# Pairing a strand with a fimbrial subunit: lecture notes on interface chemistry

## The site and its chemical problem

The target is the CS1 type fimbrial major subunit from Pseudomonas; fimbriae are hairlike surface fibres built from many copies of such subunits. The site poses a mixed problem. Greasy side chains lie beside strand backbone that can still form hydrogen bonds, and charged residues sit close by. A binder must cover the first, pair with the second and avoid offending the third. Every structure and every verdict on binding in these notes is computed, and no laboratory measurement stands behind them.

Target sequence: MKLKFLALPLALLAAGQVMAADNVISKQIQVTAYIPTSEFSIIDEGGWMNQTQPMGILNGNLQKVSNRVIAKSTTGAISARLENAAVLTSRNNSIPLTITANGVDLTTSTQEIVPAGDAASPYYMNMDIAAATGPYQPGDYMGFVDVTFETALAP

The starting design is an 84-residue minibinder, and it is the first current lead.

Starting binder sequence: SLHRFFVIVAIDGESDFDPDDPADQERIVLYLRSLAGNPNVPPKYVREFRRLLRELAATDDPAERREIYERMVEVIREERRDAQ

A model of the two together, with the target as the first chain:
Amino acid sequence: MKLKFLALPLALLAAGQVMAADNVISKQIQVTAYIPTSEFSIIDEGGWMNQTQPMGILNGNLQKVSNRVIAKSTTGAISARLENAAVLTSRNNSIPLTITANGVDLTTSTQEIVPAGDAASPYYMNMDIAAATGPYQPGDYMGFVDVTFETALAP
Amino acid sequence: SLHRFFVIVAIDGESDFDPDDPADQERIVLYLRSLAGNPNVPPKYVREFRRLLRELAATDDPAERREIYERMVEVIREERRDAQ
């Protein structure tokens, strides 16, 4: 039914679009013409954003936590901002957080974190969670961090 | 695109959640939900956290709800002791 191009695995062709245990379809595989579209992708490696981020304490100070993000944009640089100041709270006490993306300290104002040239290919960067120095009041501290990533709109 | 993650730390000692304080009740629930989604928490605690969240959602009686909050604090303390 389909033309002789290498296909996306979503099309039914004389090629092996479905990975079954025994595919005898030869490399007459149709290339499906992939219509290029703009792509903007932010992936937390290993899904760490769905995991609680516990911070350790060493010598009375909270220890930085680092996690990896894979970012890509075909339309321009990638920028980021915090939706709100990042803070841990316990009752009436608070500990300010500094969130860093690709070495850039995030604020509620949008800032470029990945230049367009680098963003065009999958770009591996760190996101860091750091806390203000101690001493701290005892308690169970918690907080959400909300980060918005942006790029240029495709024409 | 909006992304969210949750950060926690316990500083100096046992959990200070008060199961009788409405503000702490909200914090207890938030804390349990975050732990229940954490793959590093042993499954026995995750199952208990999820069970307690379901019981709380199904219960309107104030005395029963208060007992559930107490149990939530107990399980948080058990998990914390096992982690350290």

In its modelled complex, binder strand 1 does most of the work. Its backbone pairs with target residues from G139 to V147 and with Q53 and M55. Binder F5, V7 and V9 cover nonpolar target side chains, while F6 and I8 meet M142 and its surroundings. Binder helix 1 lies near target R91, D140 and M142.

## The pairing strand

The first mutant carries V7F, in the middle of binder strand 1. It scores below the current lead, which stays in place. V7 packs against target M55, L88, L97 and I129, and its backbone bonds with G143. The model of F7 is too uncertain to show what replaces those contacts. A likely reason is size: phenylalanine is much bulkier than the valine these side chains surround.

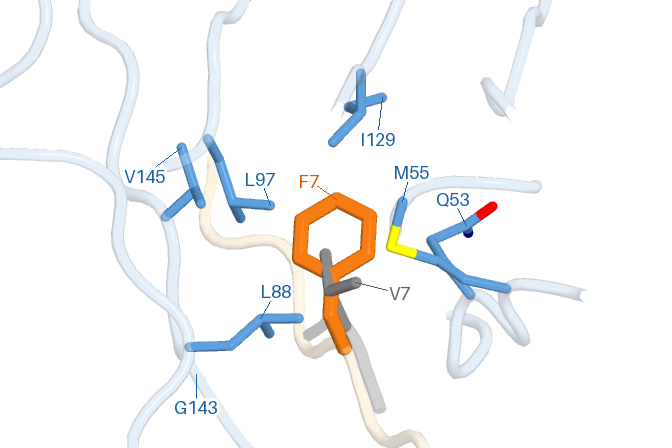
Close-up of V7F, with the old side chain in gray, the new one in orange and target residues including M55, L88, L97 and I129 in blue. The close-ups each come from a single predicted structure, whose polar contacts are dashed; the description keeps to bonds found in a majority of the models.

Two positions along, the next mutant has V9L. By the score it is far inferior, and the current lead is kept. V9 touches target M55, I57 and L62 and shares a backbone hydrogen bond with Y141. Leucine is just as greasy, so lost hydrophobicity cannot be the issue; its extra size may be. The new pose is not reliable enough to check.

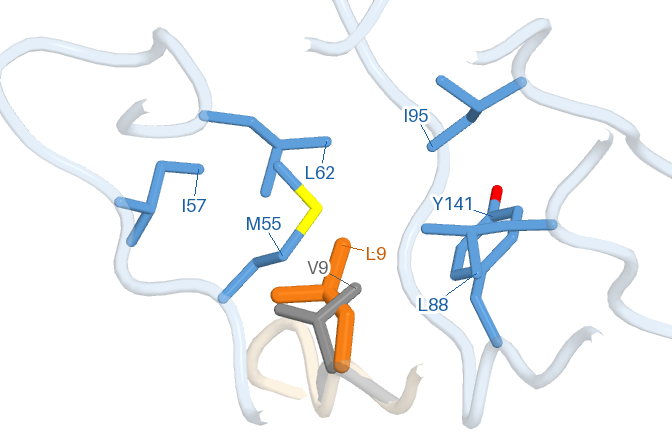
Close-up of V9L with target residues M55, I57, L62 and Y141.

F6M and V9L come together in the following mutant. It comes out far behind in the prediction, so the lead does not change. F6 packs on target M142, G143 and F144 and pairs through its backbone with Q53. Neither new side chain has a dependable pose. Since V9L alone falls about as badly, this pair says little about methionine at position 6.

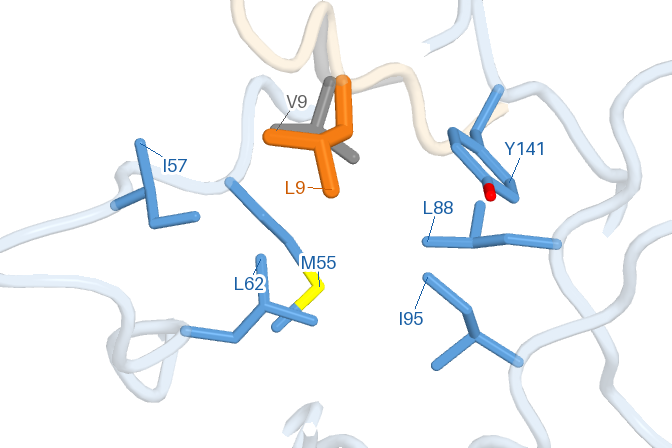
Close-up of V9L, from the mutant that also carries F6M, with target residues M55, I57, L62 and Y141.

Next comes F5R. The modelled interface deteriorates greatly, and the replacement is dropped. F5 lies against target W48, M49, I99, I129 and V145, a nearly all-hydrophobic neighborhood, and also forms a backbone bond with V145. Arginine probably fails here because it brings a positive charge to a place that offers it mostly nonpolar surface. Its own contacts cannot be read with confidence.

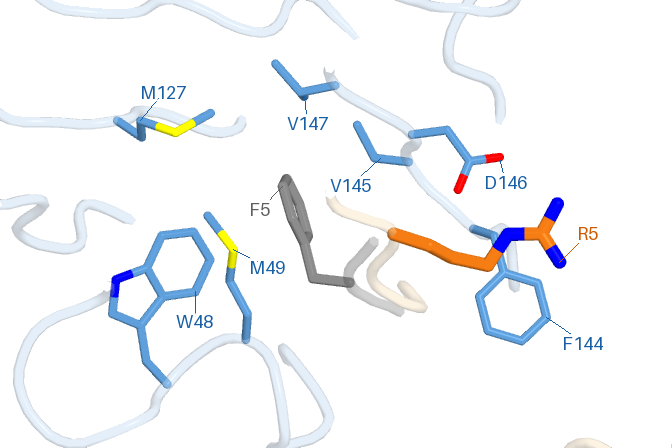
Close-up of F5R, laid onto the earlier design's pose, with target residues W48, M49 and V145.

## The loop after the strand, and helix 1

D12L changes the loop that follows strand 1. This mutant scores far below the current lead, which remains the reference. D12 makes only slight contact with target P138, so there is little interface to lose, and L12 has no trustworthy pose. The contacts do not explain the size of the drop.

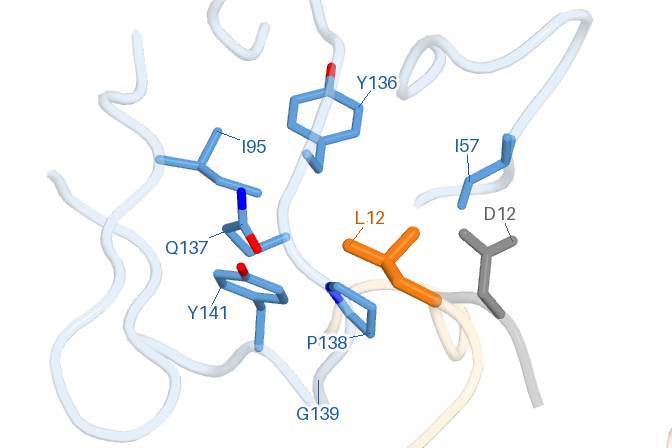
Close-up of D12L with target residues I57, Y136, P138 and Y141.

On helix 1, the replacement is Y31M. It is inferior by the score, and the lead stands. Y31 packs on target M142. Methionine could still offer a greasy surface there, but it lacks the aromatic ring, which may be what counts. The prediction leaves the position of M31 open.

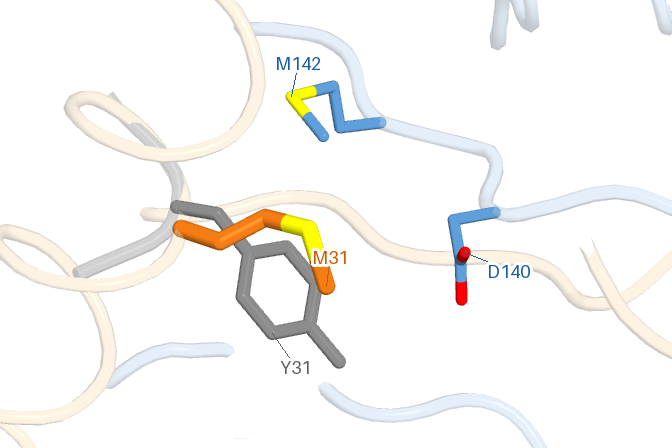
Close-up of Y31M, laid onto the earlier design's pose, with target residues D140 and M142.

## Both faces of the strand

One mutant joins I8T on the strand to R27H on helix 1. It comes out behind, and neither replacement is kept. I8 packs on target T52, P54 and M142, with backbone bonds to Q53 and M55. R27 sits near the like-charged R91 but forms a hydrogen bond to the backbone of D140. Threonine is smaller and more polar than isoleucine, and histidine is shorter than arginine, so either could cost something. The pair cannot be split, and its new contacts are unclear.

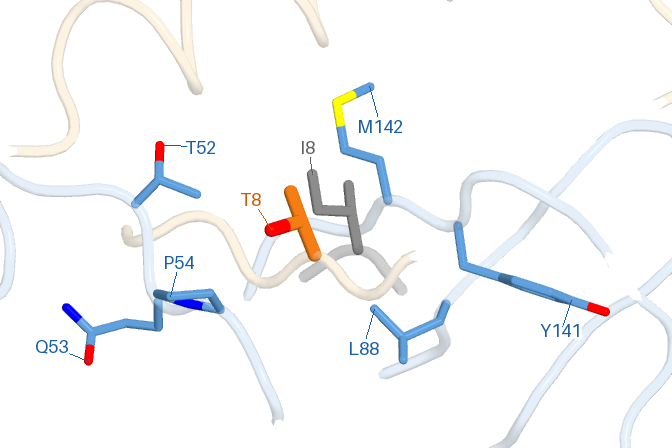
Close-up of I8T with target residues T52, Q53, P54 and M142.

V7I is then tested alongside V9L. The mutant is far inferior by the score, leaving the lead as it was. Both valines give up well-defined contacts, V7 with target M55, L88, L97 and I129, and V9 with M55, I57 and L62, for poses that cannot be trusted. Both replacements add bulk. V9L is already costly alone, so the share due to V7I stays unknown.

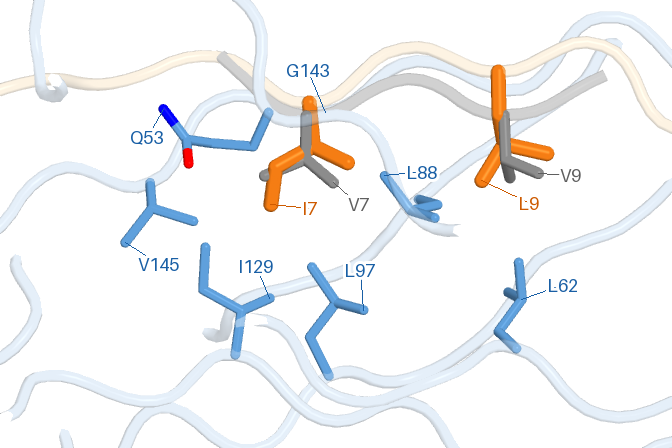
Close-up of V7I and V9L with target residues L62, L88, L97 and I129.

V9L appears again, now with I11G near the end of the strand. This mutant scores far below the current lead and is set aside. I11 packs on target I57, Y136, P138 and Y141, and its backbone bonds with G139. Glycine has no side chain to cover those residues, which is a plausible loss, but V9L clouds the test once more. No firm pose emerges for either residue.

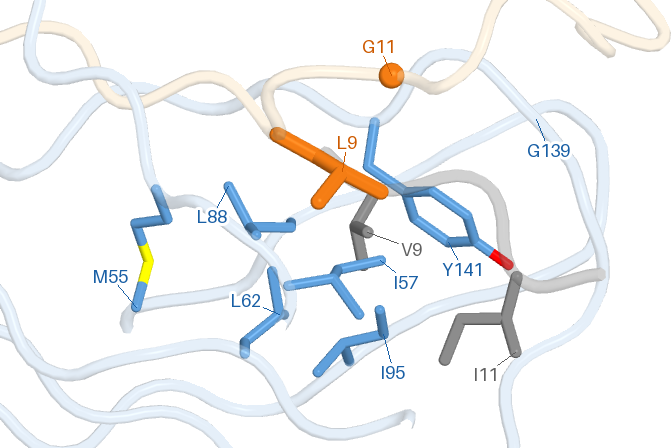
Close-up of V9L and I11G with target residues I57, L62, G139 and Y141.

## The strand and the loop at position 38

F6M returns, this time with N38A in the loop after helix 1. The modelled interface improves greatly, and this mutant becomes the current lead. M6 keeps the contacts of F6 with target M142, G143 and F144, as well as the backbone bond with Q53, and adds T52. N38 only grazes T52, whereas A38 packs against it. Nearby, G37 gains a backbone bond with T52, P39 reaches P54 and F5 reaches Q53. In exchange, F17 loses M142 and D21 loses its salt bridge with R91. A flexible methionine and a small alanine may let the binder sit closer around T52, though the two replacements cannot be credited separately.

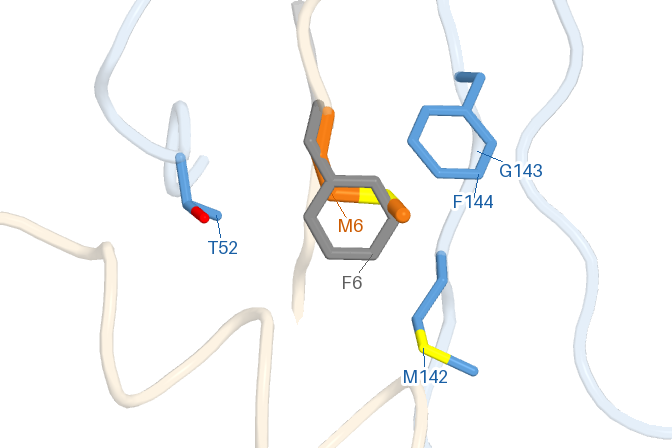
Close-up of F6M with target residues T52, M142, G143 and F144.

## The N-terminal end and helix 1

L2D is made on that new lead. It comes out ahead in the prediction, by a plain rather than a large margin, and is carried forward. L2 packs on target D146, while D2 has no lasting contact with the target. Other contacts vanish too: the backbone bond of S1 with F149, and the salt bridges of R4 with D146 and D16 with R91. The contact list therefore does not explain the gain. At most, it suggests that a greasy side chain beside a charged one had little to lose.

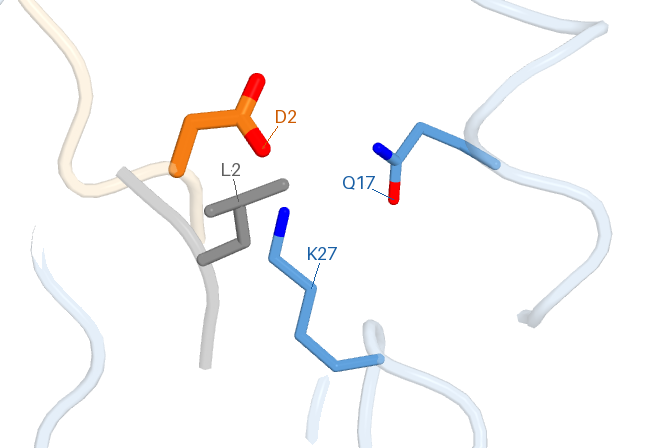
Close-up of L2D, with the old binder laid onto the new pose, and target residues Q17 and K27.

R27F now tests helix 1 by itself. The mutant scores far below the current lead, which is retained. R27 hydrogen-bonds to target S90 and to the backbone of D140, despite the like charge of R91 nearby. F27 packs on S90, D140 and M142, and Y31 gains a hydrogen bond to D140. The likely cost is polar: a phenylalanine side chain cannot replace arginine's hydrogen bonds.

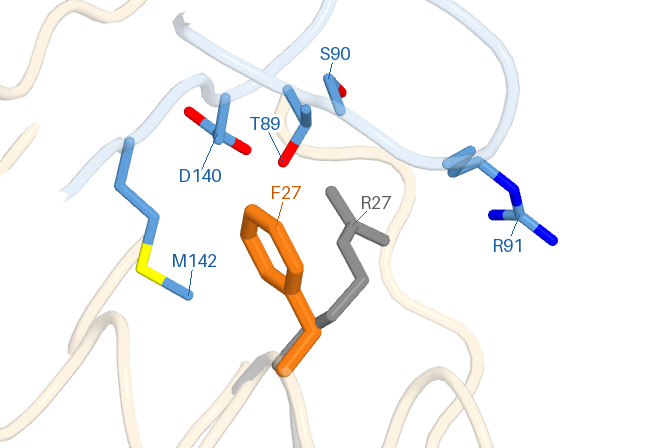
Close-up of R27F with target residues S90, R91, D140 and M142.

H3Q and L30A form the next mutant. It is inferior by the score, and the lead is unchanged. Q3 still touches target M49 and F149 and keeps its backbone bond with V147, but it no longer packs on I42 and V147. A30 still meets M142, as L30 does. Elsewhere, S1 and D2 gain hydrogen bonds, to F149 and T148, while D2 comes near the like-charged E83; F5 loses M127 and R27 loses its bond to the backbone of D140. Reduced packing may contribute, but which replacement matters more is not shown.

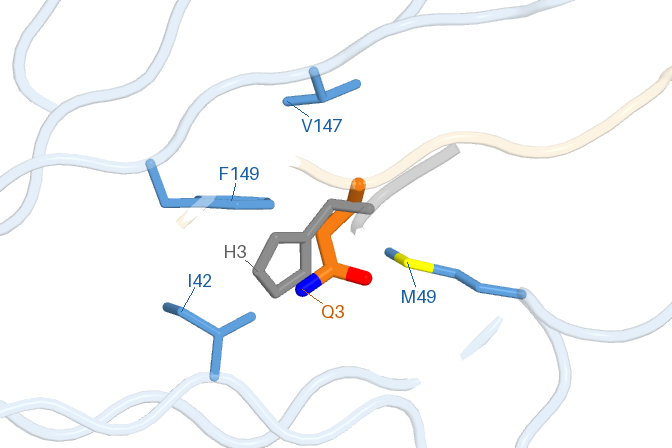
Close-up of H3Q with target residues I42, M49, V147 and F149.

S1N alters the first residue of the binder. It scores level with the current lead, so it is not adopted. S1 has no steady contact, whereas N1 packs on target F40, I42 and F149 and adds a backbone bond with F149. R4 regains its salt bridge with D146, and D2 bonds to T148 but nears E83. F5 loses M127. Why so many new contacts bring no predicted gain is not evident from the model.

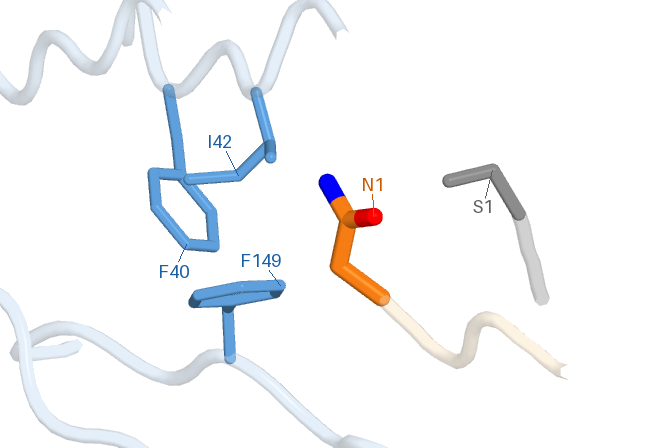
Close-up of S1N, with the old binder laid onto the new pose, and target residues F40, I42 and F149.

## The strand and helix 1 once more

I8D puts a charge on the strand. The modelled interface deteriorates greatly, and the lead stays put. D8 keeps both backbone bonds, with target Q53 and M55, and still touches T52 and M142, but loses P54. R4 gains a salt bridge with D146, yet M6 loses G143, Y31 loses D140 and R27 loses its bond to S90. Aspartate's negative charge probably suits this spot poorly, since no contact there compensates it.

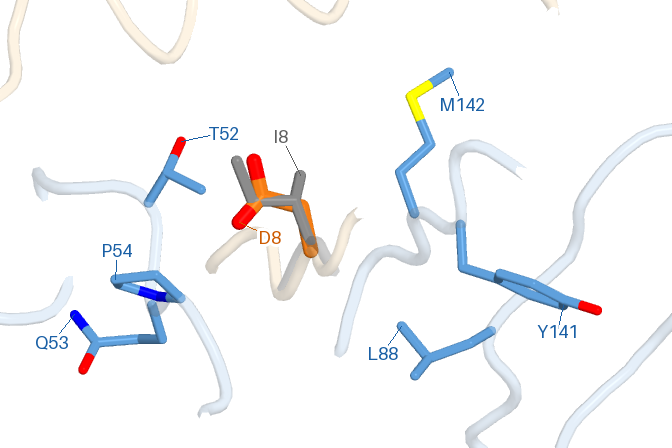
Close-up of I8D with target residues T52, Q53, P54 and M142.

S1Q and Y31V are made together. This mutant comes out far behind, and the lead holds. S1 has no steady contact to lose; Y31 packs on target D140 and M142. Valine is smaller and has no ring, which may weaken that packing. The two replacements are not separated, and neither has a clear pose.

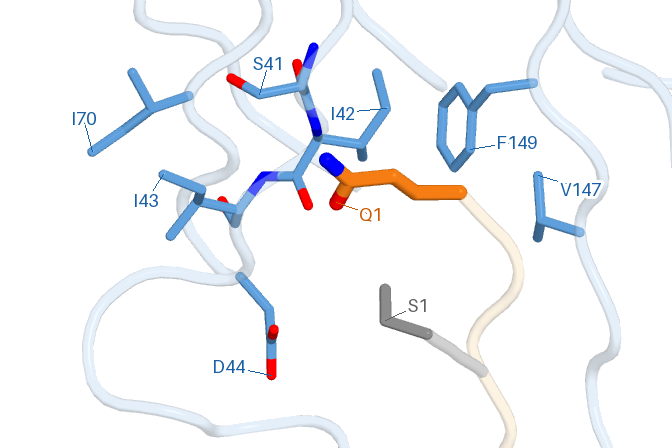
Close-up of S1Q, laid onto the earlier design's pose, with target residues I42, V147 and F149.

The overall best is therefore the L2D mutant built on F6M/N38A. It scores far above the starting design, and its predicted interface is confident.

Final binder sequence: SDHRFMVIVAIDGESDFDPDDPADQERIVLYLRSLAGAPNVPPKYVREFRRLLRELAATDDPAERREIYERMVEVIREERRDAQ

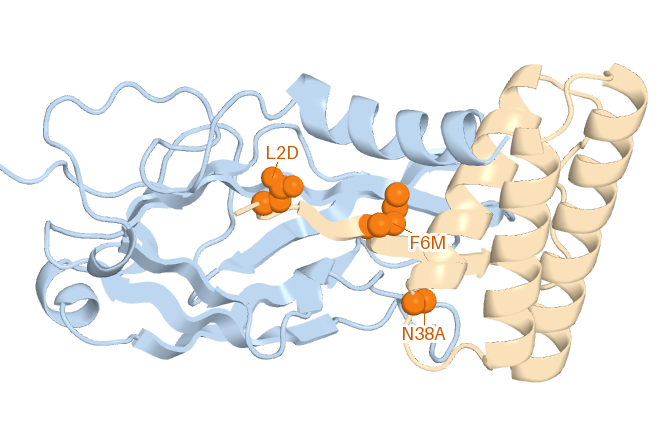
The whole final complex, with the target in pale blue, the binder in pale orange and the side chains that differ from the start as orange spheres.

## What this target wants from a binder

The predictions favor a binder strand that pairs with the target's backbone and fills its greasy surface snugly. Position 5 wants a large hydrophobic side chain against W48, M49, I129 and V145, and arginine is strongly disfavored. Positions 7 and 9 favor valine: phenylalanine at 7 and leucine at 9 both lose alone, while isoleucine at 7 was seen only beside V9L. Position 8 favors isoleucine. Aspartate there fails even with the backbone bonds intact, and threonine loses in company with R27H.

Methionine at 6 and alanine at 38 do well as a pair around T52, but methionine does not rescue V9L. On helix 1, arginine at 27 is favored for its hydrogen bonds to S90 and D140, and phenylalanine is a poor substitute. Tyrosine at 31 is favored over methionine, and probably over valine, which was tried only with S1Q.

The evidence at the edges is thinner. Aspartate beats leucine at 2 and D12 is better left alone, both for reasons the contacts do not show. H3, L30 and I11 were changed only in pairs, so keeping them is the cautious choice. Above all, avoid unpaired charge on the strand's greasy positions and extra bulk at 7 and 9, and do not assume that more contacts mean a better prediction.